Researcher: The target is a response regulator from Bacillaceae, possibly just one domain of it: MKRILIIDDEPSICASLEFALEDEYEVESTTDPDQGVQLIKESHYHLCLLDLKIGNRDGLDVLQEIKQEKPGMIVIMITPTARLNRQ

The starting binder is this nanobody: QVKLEESGGGSVQAGGSLRLSCAASGHISSILAVGWFRQVPGKEREGVARIKPRSGKTWYADSVRDRFTISQDNAKNTVYLQMNSLKLEDTAIYYCTLITWSDDDLRINPDVWGQGTQVTVSS

This is the structural model for those sequences.
């Protein structure tokens, strides 16, 4: 089964995405972007789901770190809606 | 691309029942999962129930297990939350949420939210 890493600092979002994807993928998640990058260094993932805003870090900076470590990594951005952005 | 409409909230005495509805329109094939969350003002939101439209698999929070049932009507693109044996602590704003996928952009939206519907349980 293909492995997915979720990097998102909101545990409720991680739980929701795990529920949505767990039948098709082996899903791992972390709320800590530094741990996320370390996991990508140490293990093979088919793809990574990455939040645009992860605590005090910009998700695009984390994306750049991931691509430096594994340039061929497929990264899918977690993007909130306008209604989510207002909260 | 996907819109939600929540309905069915209201006031009820403890022990009573309500049924919430979440109707989806637009690009509905992009929906991976549907969930209900609830929030008391000033507190963190709490996940209540989830369903995968394609498989019908469900999840429930321990606080509502055996009292709430999530179900779907695929012909109407609608998900229901049947709430039985309601308690004072079930009073909250209930939100329908969607997880959607866009393969055009390689993006996932984990939090498409409705406007919320109030549920008030009184003694």
């Amino acid at each position: 089964m293909k492995r997915i890493l979720i990097i998102d600092d909101e545990p409720s979002i991680c739980a929701s995405l795990e529920f949505a994807l767990e039948d098709e993928y082996e899903v791992e998640s972390t709320t800590d972007p530094d741990q996320g990058v370390q996991l990508i260094k140490e293990s093979h993932y088919h793809l990574c789901l990455l939040d645009l805003k992860i605590g005090n870090r910009d998700g695009l900076d984390v994306l750049q770190e991931i691509k430096q470590e594994k340039p061929g990594m497929i990264v899918i951005m977690i993007t909130p809606t306008a209604r989510l952005n207002r909260q | 691309q996907v819109k939600l409409e929540e309905s069915g909230g209201g006031s009820v005495q403890a022990g009573g029942s309500l049924r919430l509805s979440c109707a989806a329109s637009g690009h509905i094939s992009s929906i991976l999962a549907v969930g209900w969350f609830r929030q008391v003002p000033g507190k963190e939101r709490e996940g209540v129930a989830r369903i995968k439209p394609r498989s019908g698999k469900t999840w429930y929070a321990d606080s509502v297990r055996d009292r709430f049932t999530i179900s779907q009507d695929n012909a109407k693109n609608t998900v229901y939350l049947q709430m039985n044996s309601l308690k004072l602590e079930d009073t909250a704003i209930y939100y329908c949420t969607l997880i959607t996928w866009s393969d055009d952009d390689l993006r996932i939206n984990p939090d498409v939210w409705g406007q919320g519907t109030q549920v008030t349980v009184s003694s």

How does it sit?

Modeller: Numbering sequentially along each chain, binder Ala33 in CDR1 and Arg50, Lys52 and Trp59 in CDR2 surround Phe19 on a target helix. Binder Lys52 and Lys57 form salt bridges with target Asp23. CDR3 covers target Ile13 and Leu17 on that helix and reaches the strand from Ile76 to Pro80. All structures and binding effects here are computed, and would need experiments to confirm them.

Researcher: Does Pro110Val in CDR3 push affinity up or down?

Modeller: Neither direction, the prediction suggests, so proline stays. Valine keeps the contacts with target Ile13, Leu17 and Ile78 and adds a backbone hydrogen bond with Thr79. However, binder Ile108 trades target Leu17 and Ile78 for Leu49, so the changes may cancel.

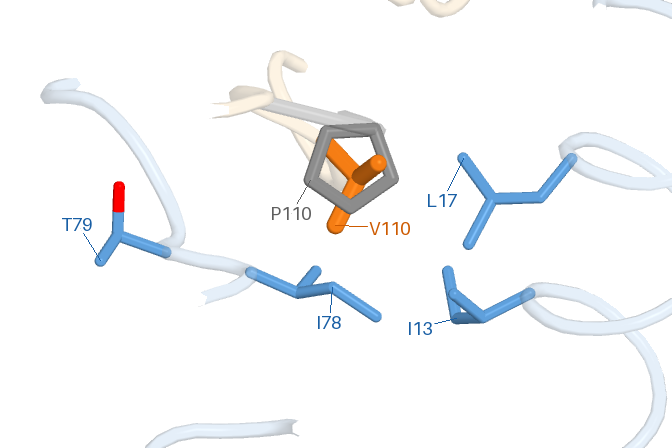
Pro110Val is shown with the old side chain gray, the new one orange, and target Ile13, Leu17, Ile78 and Thr79 blue. Only one of the repeated predictions is pictured each time, with dashes for its possible hydrogen bonds; a bond that most other predictions lack is treated as absent in the text.

Researcher: Is Leu106Tyr in CDR3 an improvement or a regression over the parent sequence?

Modeller: A predicted regression. Leucine only grazes target Ile76 and Met77, and the tyrosine variant cannot be placed reliably. The larger ring may fit poorly beside the strand.

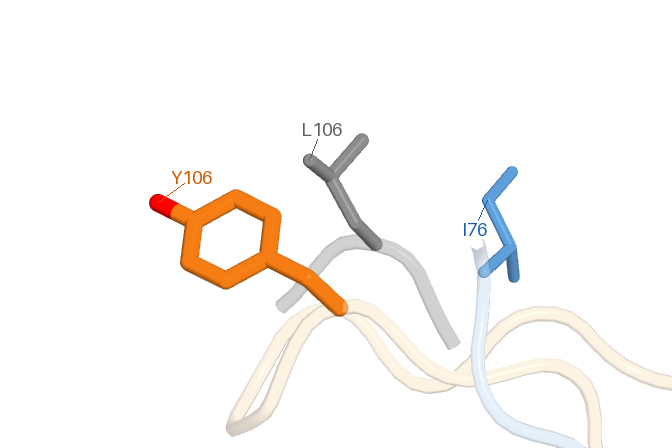
Leu106Tyr is shown beside target Ile76.

Researcher: Would you label Leu106Gly a gain, a loss or neutral for binding?

Modeller: A computed loss, again without a dependable pose. Since both enlarging and removing the side chain hurt, leucine may help shape the loop despite its light contact with the target. It stays.

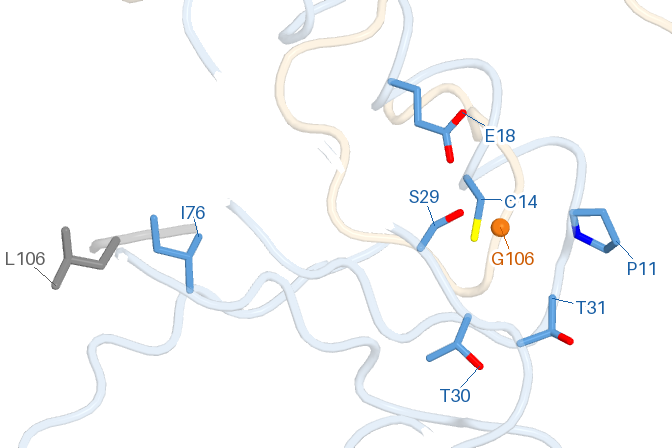
Leu106Gly is overlaid on the parent's pose, with target residues including Cys14, Glu18 and Ile76.

Researcher: Does Ile108Tyr, also in CDR3, move affinity up or down?

Modeller: Down, by prediction, so it is dropped. Isoleucine rests against target Leu17 and Ile78 and shares a backbone hydrogen bond with Thr79. The variant's placement is uncertain, but a bulky, polar-tipped ring plausibly suits that aliphatic patch less well.

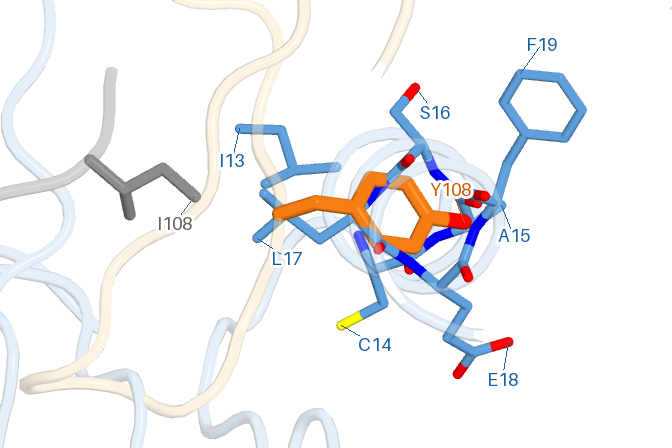
Ile108Tyr is overlaid on the parent's pose beside target Ile13 through Phe19.

Researcher: Is Ser55Gly in CDR2 an improvement or a regression?

Modeller: Neither; it is modelled on par and is not kept. Serine's faint contact with target Asp23 disappears, suggesting it contributes little. Elsewhere, binder Lys52 gains a hydrogen bond to the backbone of target Ala20, while binder Asp111 and Trp113 leave target Ile13 and Arg83, respectively.

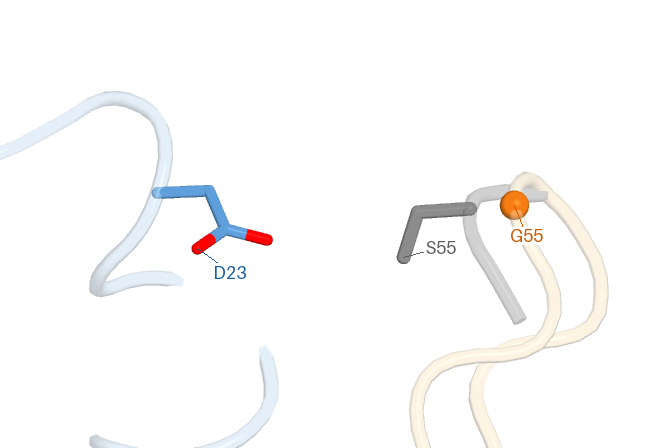
Ser55Gly is shown near target Asp23.

Researcher: Is Arg50Val/Lys57Trp/Arg107Tyr a gain, a loss or neutral?

Modeller: A large predicted loss, with no trustworthy pose. In the parent sequence, Arg50 lies against target Phe19, Lys57 pairs with target Asp23, and Arg107 in CDR3 meets target Thr79. Removing three positive charges may be costly against this acidic target, but no single edit can be blamed.

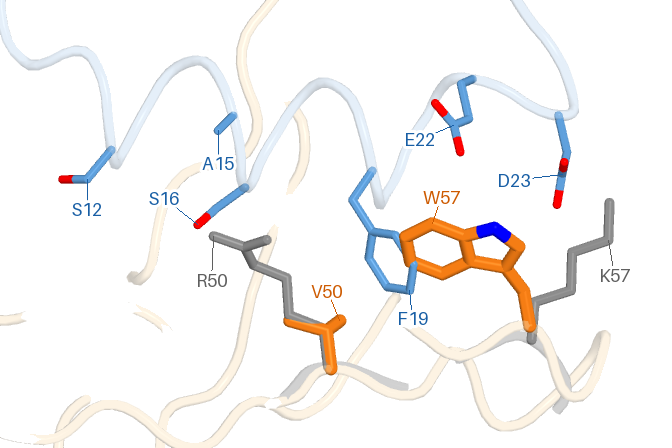
Lys57Trp and Arg50Val are overlaid on the parent's pose near target Ala15, Phe19, Glu22 and Asp23.

Researcher: Which way does Ser55Ile push affinity?

Modeller: Down, in the model, and the binder's placement becomes unclear. Serine only brushes target Asp23 and glycine is tolerated, so I infer that hydrophobic bulk is unwelcome near that charge. The parent sequence is still the starting design.

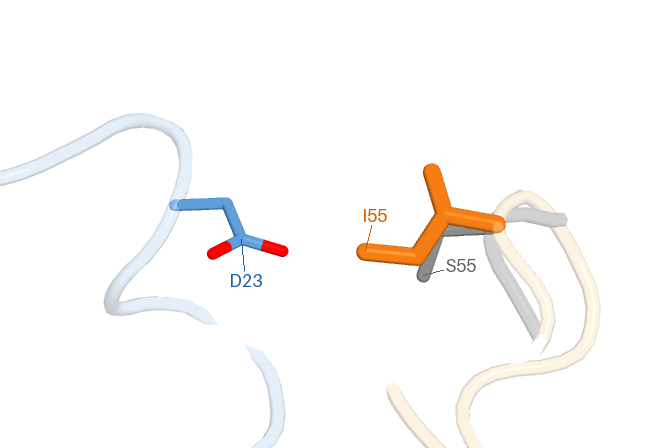
Ser55Ile is overlaid on the parent's pose beside target Asp23.

Researcher: Is Asn109Leu in CDR3 an improvement or a regression?

Modeller: A predicted improvement, and it becomes the parent sequence. Asparagine contacts target Pro80, whereas leucine just skims Thr79. Binder framework residue Phe37 gains target Ser12 and Ile13, and binder Arg50 gains target Ala15, although the Lys57 salt bridge is among the contacts lost. Leucine may suit the hydrophobic strand, but its own contacts hardly explain the gain.

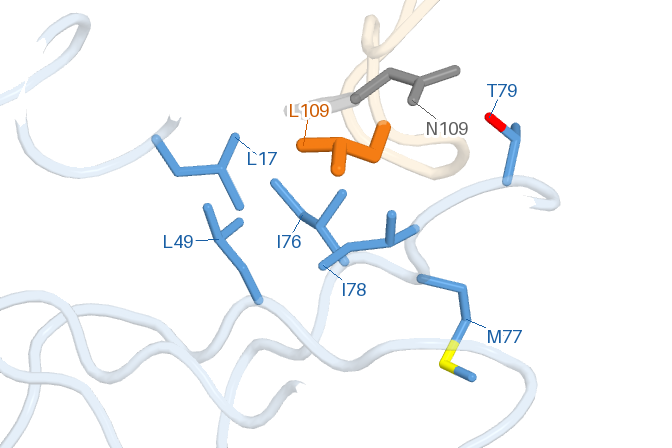
Asn109Leu is shown with the old binder overlaid on the new pose, near target Leu17, Leu49 and Ile76 through Thr79.

Researcher: How would you label Arg50Lys in CDR2: gain, loss or neutral?

Modeller: A large computed loss, so it is not adopted. Arginine contacts target Ala15, Ser16 and Phe19; lysine keeps the latter two and hydrogen bonds to Ser16. The pose shifts, restoring the Lys57 salt bridge but separating binder Phe37 from target Ile13 and binder Trp113 from target Thr81. With charge unchanged, that rearrangement may be the cost.

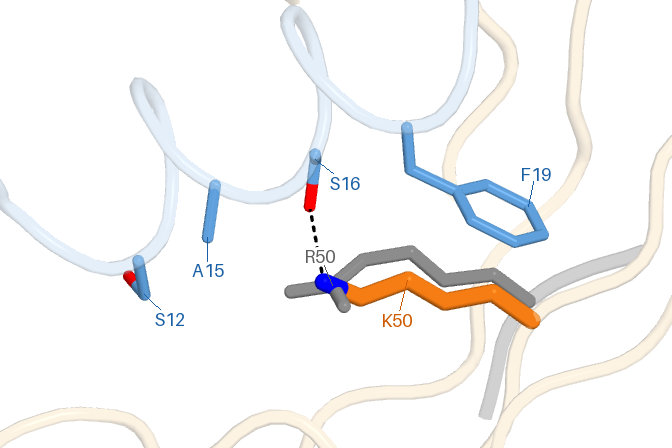
Arg50Lys is shown with target Ser12, Ala15, Ser16 and Phe19.

Researcher: Does Ala33Val/Arg50Lys/Asp111Tyr, with an edit in each CDR, send affinity up or down?

Modeller: Up, by prediction, and all three edits enter the parent sequence. In a shifted pose, Val33 adds target Ser16 to its contacts with Phe19 and Ala20, while Lys50 keeps arginine's partners. Where binder Asp111 makes only glancing contacts, Tyr111 nestles against target Ile13, Ile78, Thr79 and Pro80, hydrogen bonds to Glu10, and pairs its backbone with Thr79 and Thr81. Since Arg50Lys alone hurts, its companions apparently compensate or change its setting, though neither is tested separately.

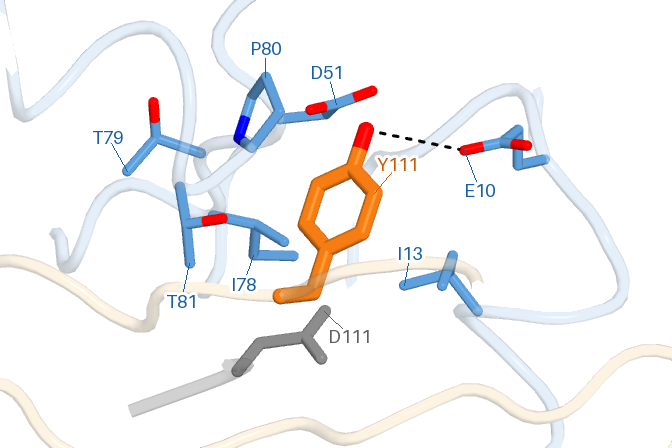
Asp111Tyr is shown with target Glu10, Ile13, Asp51 and Ile78 through Thr81.

Researcher: Is Tyr111Val an improvement or a regression over that parent sequence?

Modeller: Neither; predicted binding is on par, and tyrosine stays. Valine retains only the contact with target Ile78 and the backbone bond with Thr79. The ring and its bond to target Glu10 therefore seem dispensable, and a smaller hydrophobic residue paired with the strand may suffice.

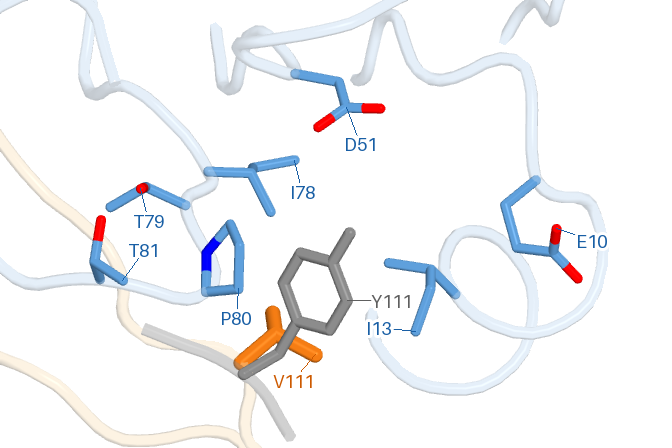
Tyr111Val is shown with target Glu10, Ile13 and Ile78 through Thr81.

Researcher: Is Leu109Val a gain, a loss or neutral?

Modeller: Neutral in the model, so leucine remains. In the parent sequence it now touches target Leu17, whereas valine touches Ile76. Both form backbone hydrogen bonds with target Met77 and Thr79, which may matter more than side-chain length.

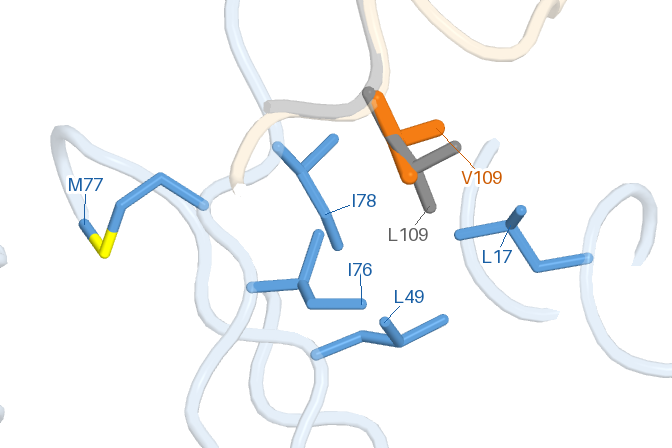
Leu109Val is shown with target Leu17, Leu49, Ile76, Met77 and Ile78.

Researcher: Does Ile99Ser/Arg107Val/Tyr111Arg, all in CDR3, raise or lower affinity?

Modeller: It lowers predicted affinity sharply, leaving no reliable pose. In the parent sequence, Ile99 covers target Ile13 and Leu17, Arg107 pairs its backbone with target Met77, and Tyr111 spans helix and strand. Putting polar and charged groups on that hydrophobic surface probably hurts, but this trial cannot separate the edits.

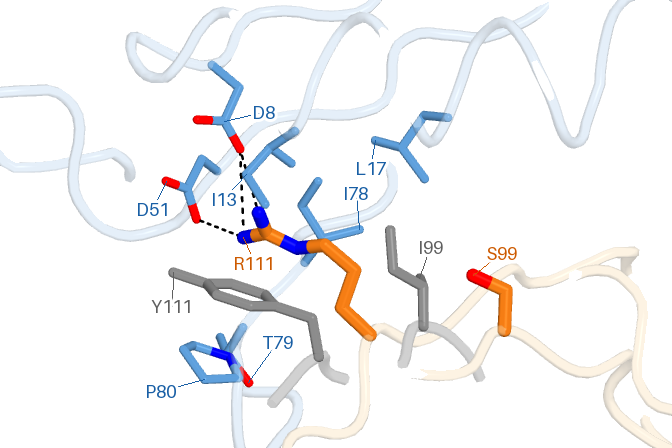
Tyr111Arg and Ile99Ser are shown with target residues including Ile13, Leu17, Asp51 and Ile78.

Researcher: Is Arg107Ile by itself an improvement or a regression?

Modeller: A computed regression, so arginine stays. Both residues make the same backbone hydrogen bond with target Met77, so the contacts do not explain it. The lost positive charge is one possibility.

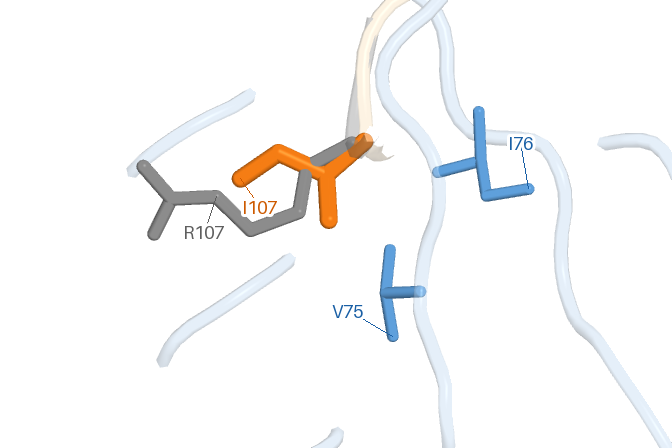
Arg107Ile is shown beside target Val75 and Ile76.

Researcher: What label fits Lys52Phe/Thr58Leu/Trp101Ile: gain, loss or neutral?

Modeller: A large predicted loss, with the binding mode unresolved. Binder Lys52 contacts target Phe19 and Ala20, hydrogen bonds to the Phe19 backbone and pairs with Asp23. Binder Thr58 in CDR2 and Trp101 in CDR3 only brush target Phe19 and Ile76, respectively. Phenylalanine cannot supply lysine's polar bonds, making that edit a plausible but unproven cause.

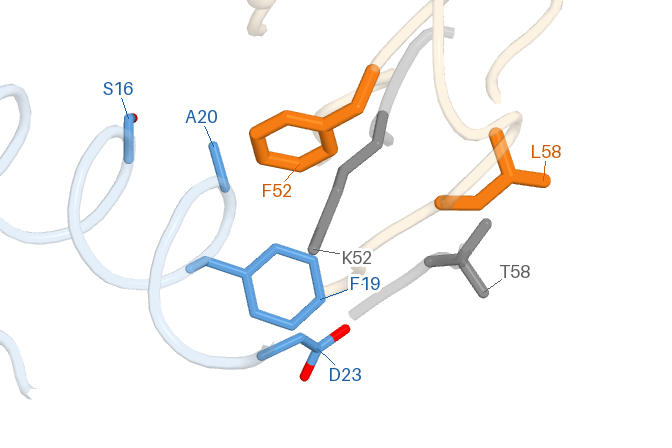
Lys52Phe and Thr58Leu are shown with target Ser16, Phe19, Ala20 and Asp23.

Researcher: Does Thr97Asn, at the base of CDR3, push affinity up or down?

Modeller: Up, as computed, and it joins the parent sequence. Both residues make only marginal contact with target Ile13 and Ser16, and binder Lys50 loses target Ala15. The contacts leave this gain unexplained.

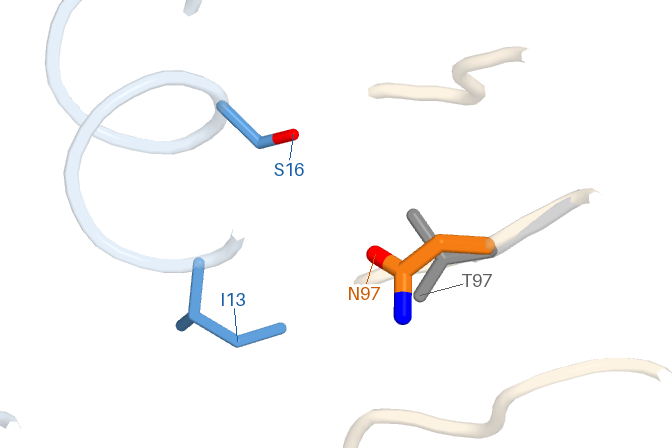
Thr97Asn is shown near target Ile13 and Ser16.

Researcher: Is Arg54Ser in CDR2 an improvement or a regression?

Modeller: Neither; expected binding is about equal, and arginine stays. Neither residue holds a lasting target contact, which may explain the tolerance. Among nearby changes, binder Lys52 switches its salt bridge from target Asp23 to Glu24 and loses its bond to the Phe19 backbone.

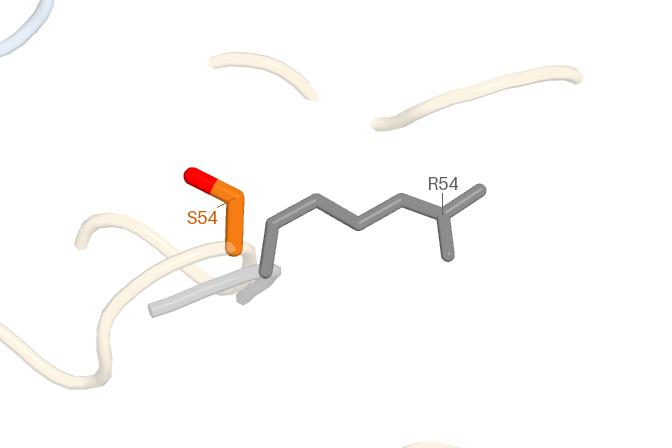
Arg54Ser is shown with no target residue close enough to draw.

Researcher: Which design comes out best overall?

Modeller: The one carrying Ala33Val/Arg50Lys/Thr97Asn/Asn109Leu/Asp111Tyr, which has a confidently modelled interface and is predicted to bind far better than the start: QVKLEESGGGSVQAGGSLRLSCAASGHISSILVVGWFRQVPGKEREGVAKIKPRSGKTWYADSVRDRFTISQDNAKNTVYLQMNSLKLEDTAIYYCNLITWSDDDLRILPYVWGQGTQVTVSS

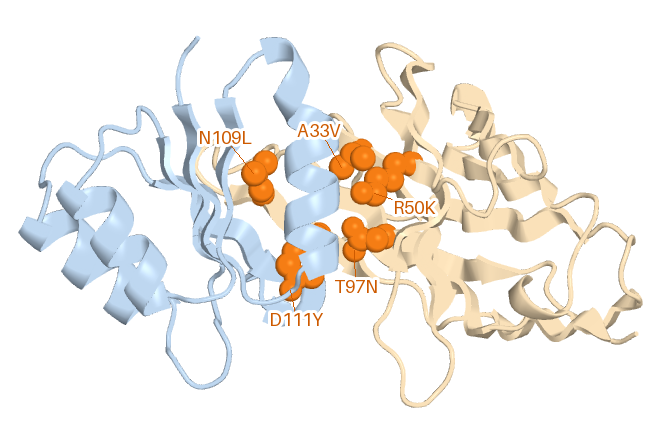
The whole final complex is shown with the target pale blue, the binder pale orange and the side chains that differ from the start as orange spheres.

Researcher: What does this target want from a binder?

Modeller: The predictions favor holding both the helix and the strand. At the helix, binder Val33, Lys50 and Trp59 supply nonpolar surface around target Phe19, positively charged Lys52 and Lys57 pair with target Asp23, and aliphatic Ile99 covers target Ile13 and Leu17.

At the strand, binder positions 107, 109 and 111 make backbone hydrogen bonds with target Met77, Thr79 and Thr81. The models favor hydrophobic side chains at the latter two: leucine or valine at 109, and tyrosine or valine at 111. They also prefer arginine to isoleucine at 107 and asparagine to threonine at 97, for unclear reasons.

In the binder, the predictions disfavor tyrosine at 108, tyrosine or glycine at 106, isoleucine at 55, and Arg50Lys on its own. They weigh heavily against the combinations that remove a lysine facing target Asp23 or put polar residues over the hydrophobic patch between helix and strand.